# Minibinder design against a CENP-V/GFA domain-containing protein

The target is a CENP-V/GFA domain-containing protein from Pseudomonadota.

Target sequence: MSDIYQGSCLCTAVRYELQTAPKAVSHCHCSQCRKGHGALFATYGSVPRGALRILEGADYLTEYPSSESVLRAFCARCGSSLFWSRSQGEFADWISVALATLDTPFTPQKHKHIHLDSAVHGYPHT

Starting binder: QSPAEIADAWDDILDEYMFGSPRNAARAAIRLAGGSEDRLRRLMRDNQATPNMTRLFLKVLAELRAQ

Structure prediction before any mutation:
Amino acid sequence: MSDIYQGSCLCTAVRYELQTAPKAVSHCHCSQCRKGHGALFATYGSVPRGALRILEGADYLTEYPSSESVLRAFCARCGSSLFWSRSQGEFADWISVALATLDTPFTPQKHKHIHLDSAVHGYPHT
Amino acid sequence: QSPAEIADAWDDILDEYMFGSPRNAARAAIRLAGGSEDRLRRLMRDNQATPNMTRLFLKVLAELRAQ
Repeated sequence: MSDIYQGSCLCTAVRYELQTAPKAVSHCHCSQCRKGHGALFATYGSVPRGALRILEGADYLTEYPSSESVLRAFCARCGSSLFWSRSQGEFADWISVALATLDTPFTPQKHKHIHLDSAVHGYPHT
Repeated sequence: QSPAEIADAWDDILDEYMFGSPRNAARAAIRLAGGSEDRLRRLMRDNQATPNMTRLFLKVLAELRAQ
């Protein structure tokens, strides 16, 4: 059984690897996720930070502190949003990955929509 | 509780840990374990909780027992 998942940013300068299947898959409709991705919502799955490896392009990863406790990592070359994490050391033991940037097929067994009260009206998302 | 039901509940606990309140995630894990430290440790081990999750969840259990 292989649990290796590879992904990349739009320009492929950043390439990463997940050494386990993402868990806690969610579609987040909060305003920061919408604005951070330029999208109606963002889909994340989470892995332990030690299971994420940057294979190439670490110099292009830029972190934006979108709140006191949240870092959002993106490719500085092409703008692709890649990772979400807590900025505090004790609770930064898990990292979330924008699953749309995976190149390896992955189908979660469970996923859910969160923060639907912040969703953009008038767009079906069922 | 079946193993599938436990795994589903743990996925919600991880979601709360990551995106909500880590302390509320701990309280939910303690409720799932029925307040038992032995069952909580087993749940965390079986679901590959990180060392930081384990430390926090046991700390919250101790705090709840002191009340």

All structures and outcomes here are computed predictions, and none has been checked by experiment.

## 1. Arg55Ala

The binder's Arg55, in helix 4, has no lasting contact with the target. With alanine there, predicted binding is about the same, and the starting design stays. Ala55 makes no contact either, so the long, charged side chain appears to add little to the interface.

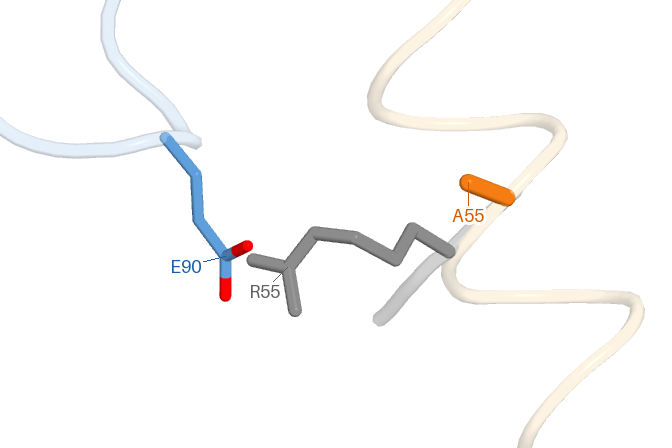
Arg55Ala near the target's Glu90, with the old side chain in gray, the new one in orange and target residues in blue. These views use one predicted model apiece and draw its polar contacts as dashes; a bond that most other predictions lack is treated as absent in the text.

## 2. Met53Leu

Met53, also in helix 4, rests against the target's Trp94. The leucine variant is predicted to bind about as tightly and is not kept. Leu53 loses that packing but makes a backbone hydrogen bond to the target's Asp93, while the binder's Asp15 and Thr50 gain hydrogen bonds to the target's Ser26 and Trp94, respectively. The gains and the loss may cancel.

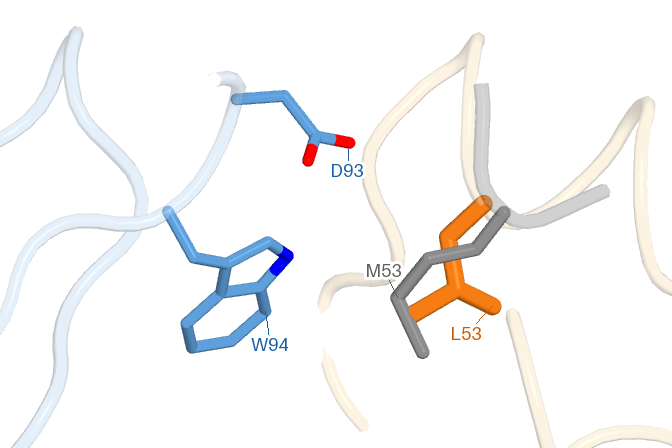
Met53Leu with the target's Asp93 and Trp94.

## 3. Asp12His + Pro22Glu

Asp12, in helix 1, forms salt bridges with the target's Lys110 and Lys112, and Pro22, in helix 2, lies against the target's Phe91. Together the changes are predicted to weaken binding, and both are dropped. The complex cannot be modelled reliably, so the new contacts are unknown. Losing the charge pairing or placing an acid beside an aromatic ring could each be responsible.

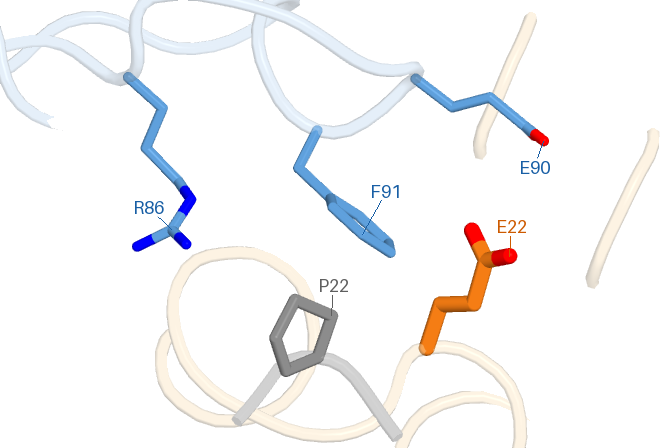
Pro22Glu with the target's Arg86, Glu90 and Phe91.

## 4. Thr50Tyr

Thr50, in a binder loop, hydrogen-bonds to the target's Asp93 and sits against both that residue and Trp94. The tyrosine variant is predicted to bind far more weakly and is discarded. Its placement on the target is uncertain. Plausibly, a large ring cannot fit where threonine holds a hydroxyl close to the surface.

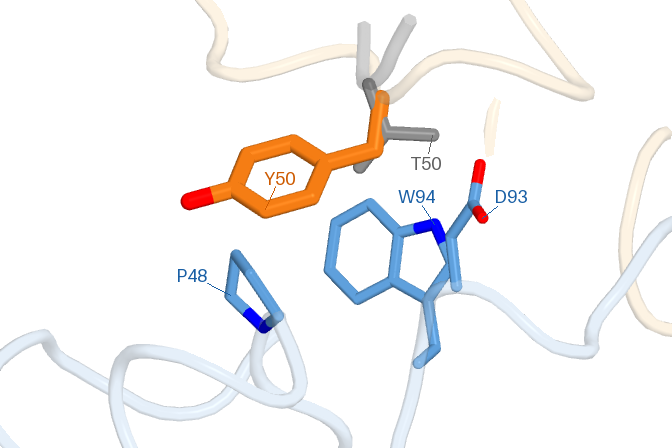
Thr50Tyr with the target's Pro48, Asp93 and Trp94.

## 5. Asp15Phe

Asp15, in helix 1, makes a salt bridge with the target's Lys112. With phenylalanine, the binder is predicted to bind more tightly, and this becomes the best design so far. The ring lies across the target's Ala24, Val25, Ser26 and Lys112. Elsewhere, the binder's Thr50 reaches the target's Pro48, and its Gly20 loses a backbone hydrogen bond to the target's Arg86. Covering this patch, which includes lysine's hydrocarbon stem, is probably worth more than an exposed charge pair.

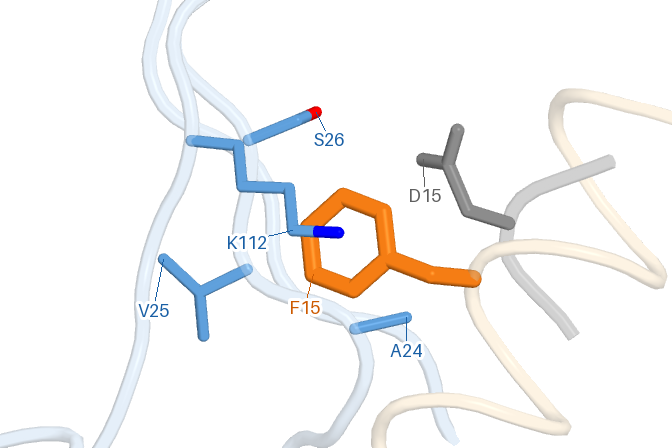
Asp15Phe with the target's Ala24, Val25, Ser26 and Lys112.

## 6. Gln48Gly + Thr54Glu

The binder's loop residue Gln48 only grazes the target's Thr20, Pro48 and Trp94, while Thr54 in helix 4 has no persistent contact. Predicted binding tightens, and both changes join Phe15 in the best design so far. Gly48 just brushes Trp94 and Glu54 stays clear of the target, so contacts do not explain the gain. Glycine might let the loop settle more easily, but neither change is tested alone.

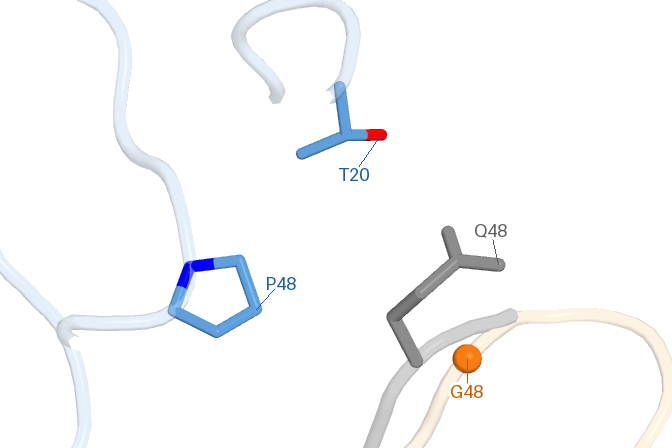
Gln48Gly with the target's Thr20 and Pro48.

## 7. Ala26Gly

The binder's Ala26, in helix 2, lies away from the target. Glycine leaves predicted binding essentially unchanged, and alanine is retained. Gly26 is also out of reach, which probably explains why the lost methyl group matters so little.

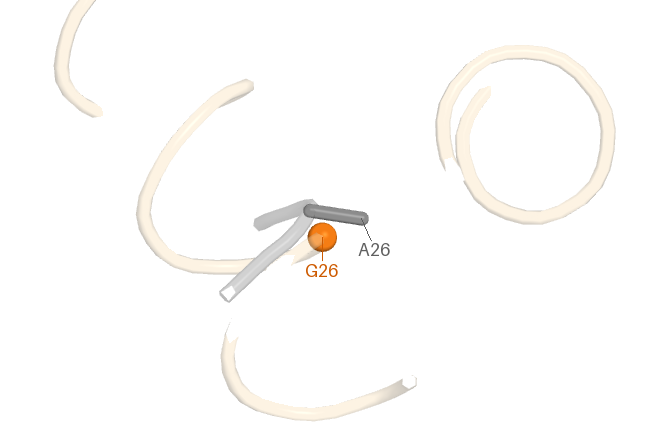
Ala26Gly, with no target residue close enough to be drawn.

## 8. Phe15Leu

In the best design so far, Phe15 touches the target's Ala24, Ser26, Lys112 and Ile114. The leucine version is predicted to bind more weakly, so phenylalanine stays. Leu15 reaches only Ala24 and Lys112. Other helix 1 contacts shift too, and the binder's Asp11 loses its hydrogen bond to the backbone of the target's Ala24. The patch seems to favor a broad ring over either aspartate or a smaller hydrophobic group.

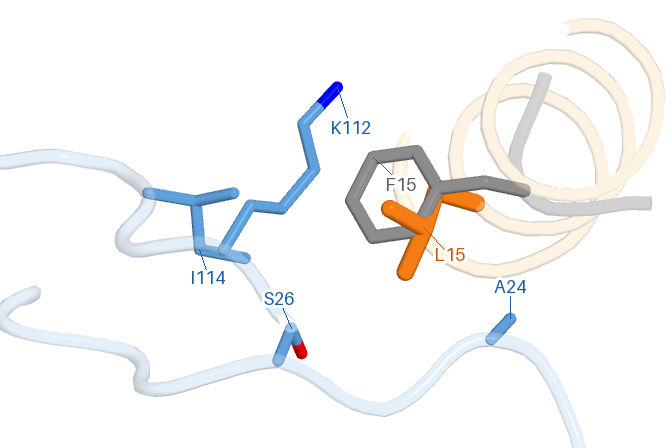
Phe15Leu with the target's Ala24, Ser26, Lys112 and Ile114.

## 9. Met18Phe

Met18, in helix 1, packs against the target's strand residues Ser46 and Trp94 and makes a backbone hydrogen bond to its Arg86. The phenylalanine variant is predicted to bind far more tightly and becomes the best design so far. Phe18 keeps the packing and extends it to the target's Ala24 and Phe91, while the binder's Tyr17 gains a hydrogen bond to the target's Glu90. A rigid ring likely fills this aromatic-lined site better than flexible methionine. That appears to outweigh the losses, which include the Arg86 bond and the salt bridge from the binder's Asp12 to the target's Lys112.

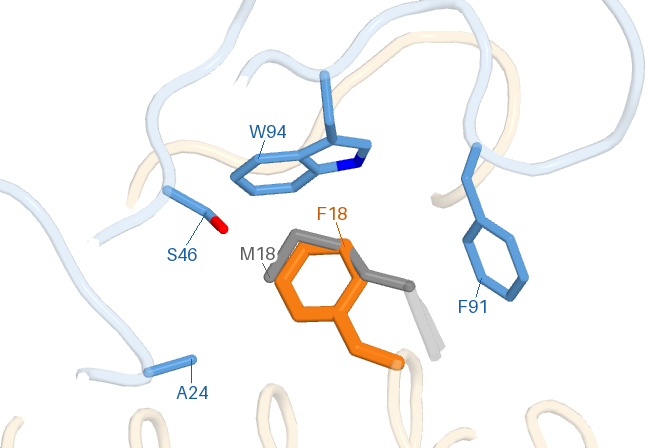
Met18Phe with the target's Ala24, Ser46, Phe91 and Trp94.

## 10. Asn52Gln

Asn52, in helix 4, nestles against a target loop, hydrogen-bonding to Asp93 and to the backbone of Gly89 and Glu90. Glutamine gives weaker predicted binding and is not adopted. Gln52 still bonds to these residues, but loses the Glu90 backbone bond and its packing and side-chain bond with Asp93. The binder's Pro22 also leaves the target's Phe91. The extra methylene probably carries the amide past its best position.

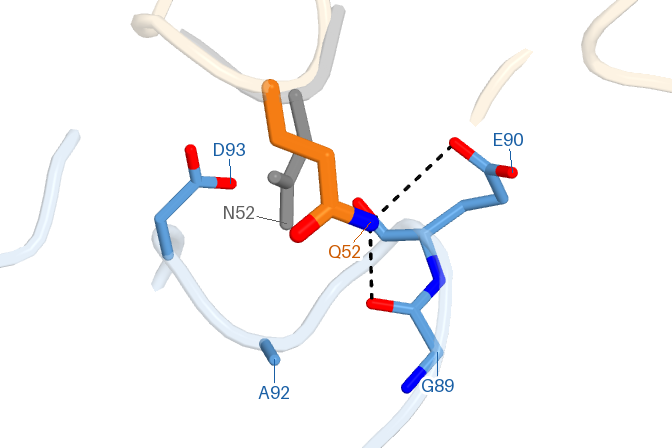
Asn52Gln with the target's Gly89, Glu90, Ala92 and Asp93.

## 11. Phe19Tyr

Phe19, in helix 1, leans on the target's Ser26 and Ile114. Tyrosine is predicted to bind about equally well, so the best design so far stands. Tyr19 preserves the packing and adds a hydrogen bond to Ser26. That bond may do little more than replace one with water.

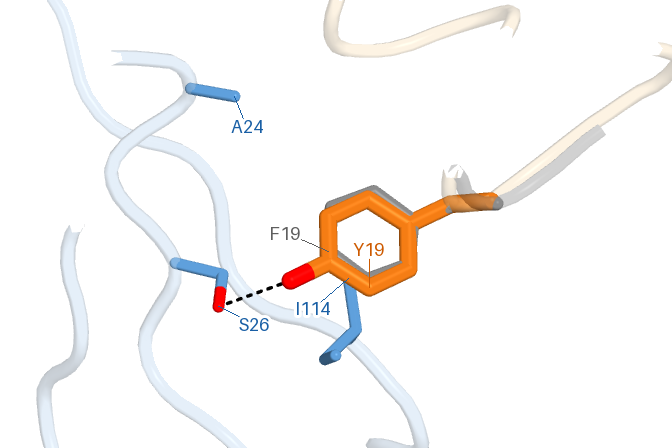
Phe19Tyr with the target's Ala24, Ser26 and Ile114.

## 12. Tyr17Trp + Phe18Met

In helix 1, Tyr17 hydrogen-bonds to the target's Glu90 and packs against Glu90, Phe91 and Trp94, while Phe18 contacts the target's Ala24, Ser46, Phe91 and Trp94. The pair of changes is predicted to bind much more weakly and is set aside. Trp17 moves its hydrogen bond to Asp93 and leaves Trp94. Met18 regains the backbone bond to the target's Arg86 but gives up Ala24 and Phe91, and the binder's Phe19 loses its packing. Undoing step 9 probably accounts for much of the drop, leaving tryptophan's own effect unclear.

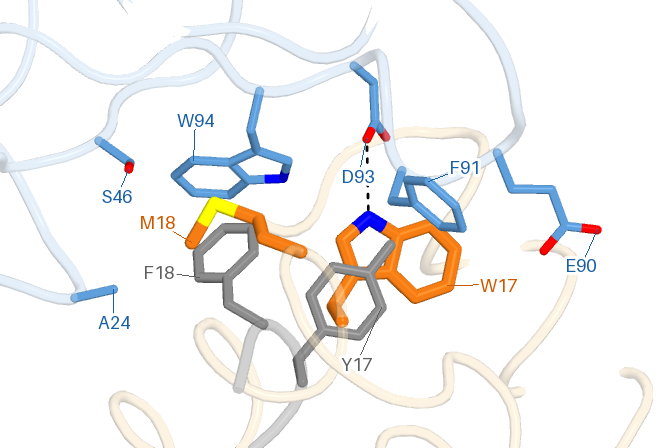
Tyr17Trp + Phe18Met with the target's Ala24, Ser46, Glu90, Phe91, Asp93 and Trp94.

## 13. Tyr17Leu

Tyr17 offers a hydroxyl to the target's Glu90 and a ring to its Phe91 and Trp94. With leucine, the design is predicted to bind more weakly, and tyrosine remains. Leu17 only skims Glu90 and Phe91, and the binder's Asn52 loses its bond to the Glu90 backbone. The site likely needs tyrosine's reach, its polar tip or both.

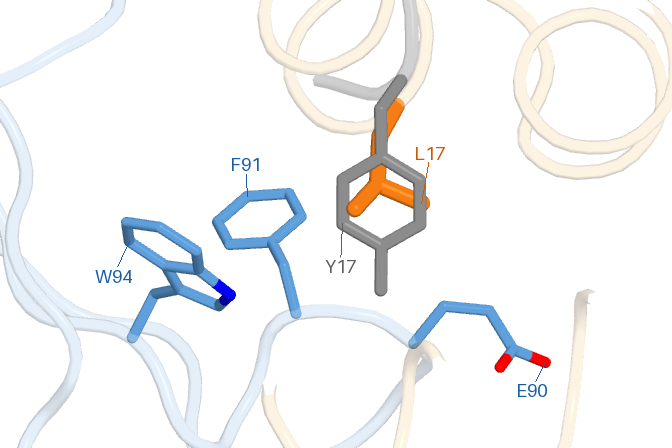
Tyr17Leu with the target's Glu90, Phe91 and Trp94.

## 14. Phe19His

The binder's Phe19 covers the target's Ser26 and Ile114. Histidine makes no clear difference to predicted binding and is not carried forward. His19 touches both residues only lightly. Taken with step 11, this suggests that close packing here contributes little.

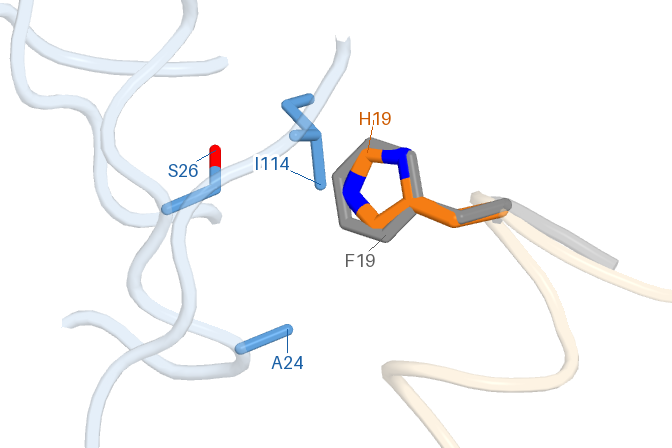
Phe19His with the target's Ala24, Ser26 and Ile114.

## 15. Asp12His + Phe19Ser

The binder's Asp12 pairs with the target's Lys110, and its Phe19 rests on the target's Ser26 and Ile114. This combination is predicted to bind more weakly, so neither change is kept. His12 makes only glancing contact with Lys110, Ser19 has no stable contact, and the binder's Pro22 slips off the target's Phe91. Asp12His also appears in step 3, which casts suspicion on the lost salt bridge, but removing the ring at 19 may matter too.

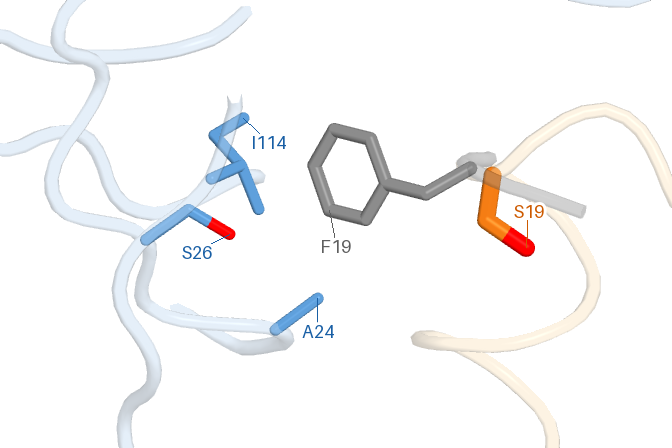
Phe19Ser with the target's Ala24, Ser26 and Ile114.

## 16. Met53Trp

The binder's Met53 now only brushes the target's Glu90 and Trp94. Predicted binding is far weaker with tryptophan, and the change is dropped. Trp53 packs against Trp94, but the binder's Tyr17 loses its own contact there. Since leucine is tolerated in step 2, bulk is the likely problem, with the indole crowding out a more useful interaction.

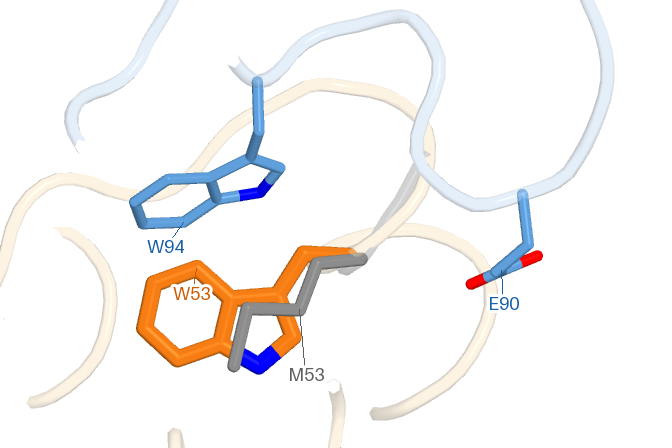
Met53Trp with the target's Glu90 and Trp94.

## The best design and what the target favors

The best design overall comes from step 9 and carries Asp15Phe + Met18Phe + Gln48Gly + Thr54Glu. It is predicted to bind far more tightly than the starting binder, with a confidently modelled interface.

Final binder: QSPAEIADAWDDILFEYFFGSPRNAARAAIRLAGGSEDRLRRLMRDNGATPNMERLFLKVLAELRAQ

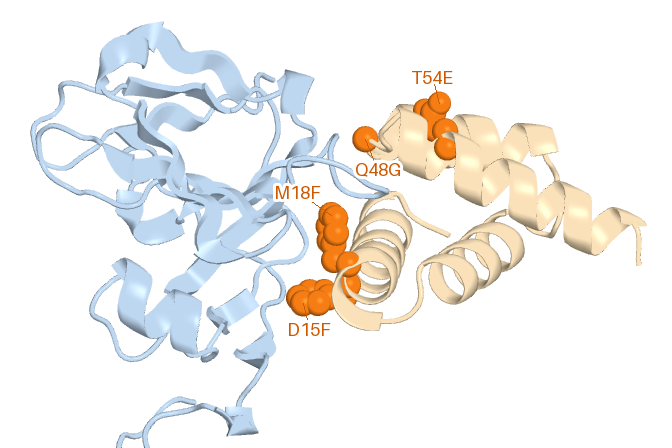
The whole final complex, with the target in pale blue, the binder in pale orange and side chains that differ from the start as orange spheres.

The predictions favor aromatic rings on the binder's helix 1. Phe18 fills the site formed by the target's Ala24, Ser46, Phe91 and Trp94, and Phe15 covers its Ala24, Val25 and Lys112. Tyr17 combines ring packing with a hydrogen bond to the target's Glu90. Position 19 is more forgiving and accepts phenylalanine, tyrosine or histidine.

Around these rings, the predictions favor short polar side chains: Thr50 against the target's Asp93 and Trp94, and Asn52 against its Gly89, Glu90 and Asp93. Keeping Asp12 opposite the target's Lys110 and Pro22 on its Phe91 looks prudent, and Gly48 with Glu54 is favored, although none of these is tested alone.

The changes to avoid, by these predictions, are large rings at binder positions 50 and 53, a longer amide at 52, and non-aromatic replacements such as leucine at 15 or 17 and methionine at 18.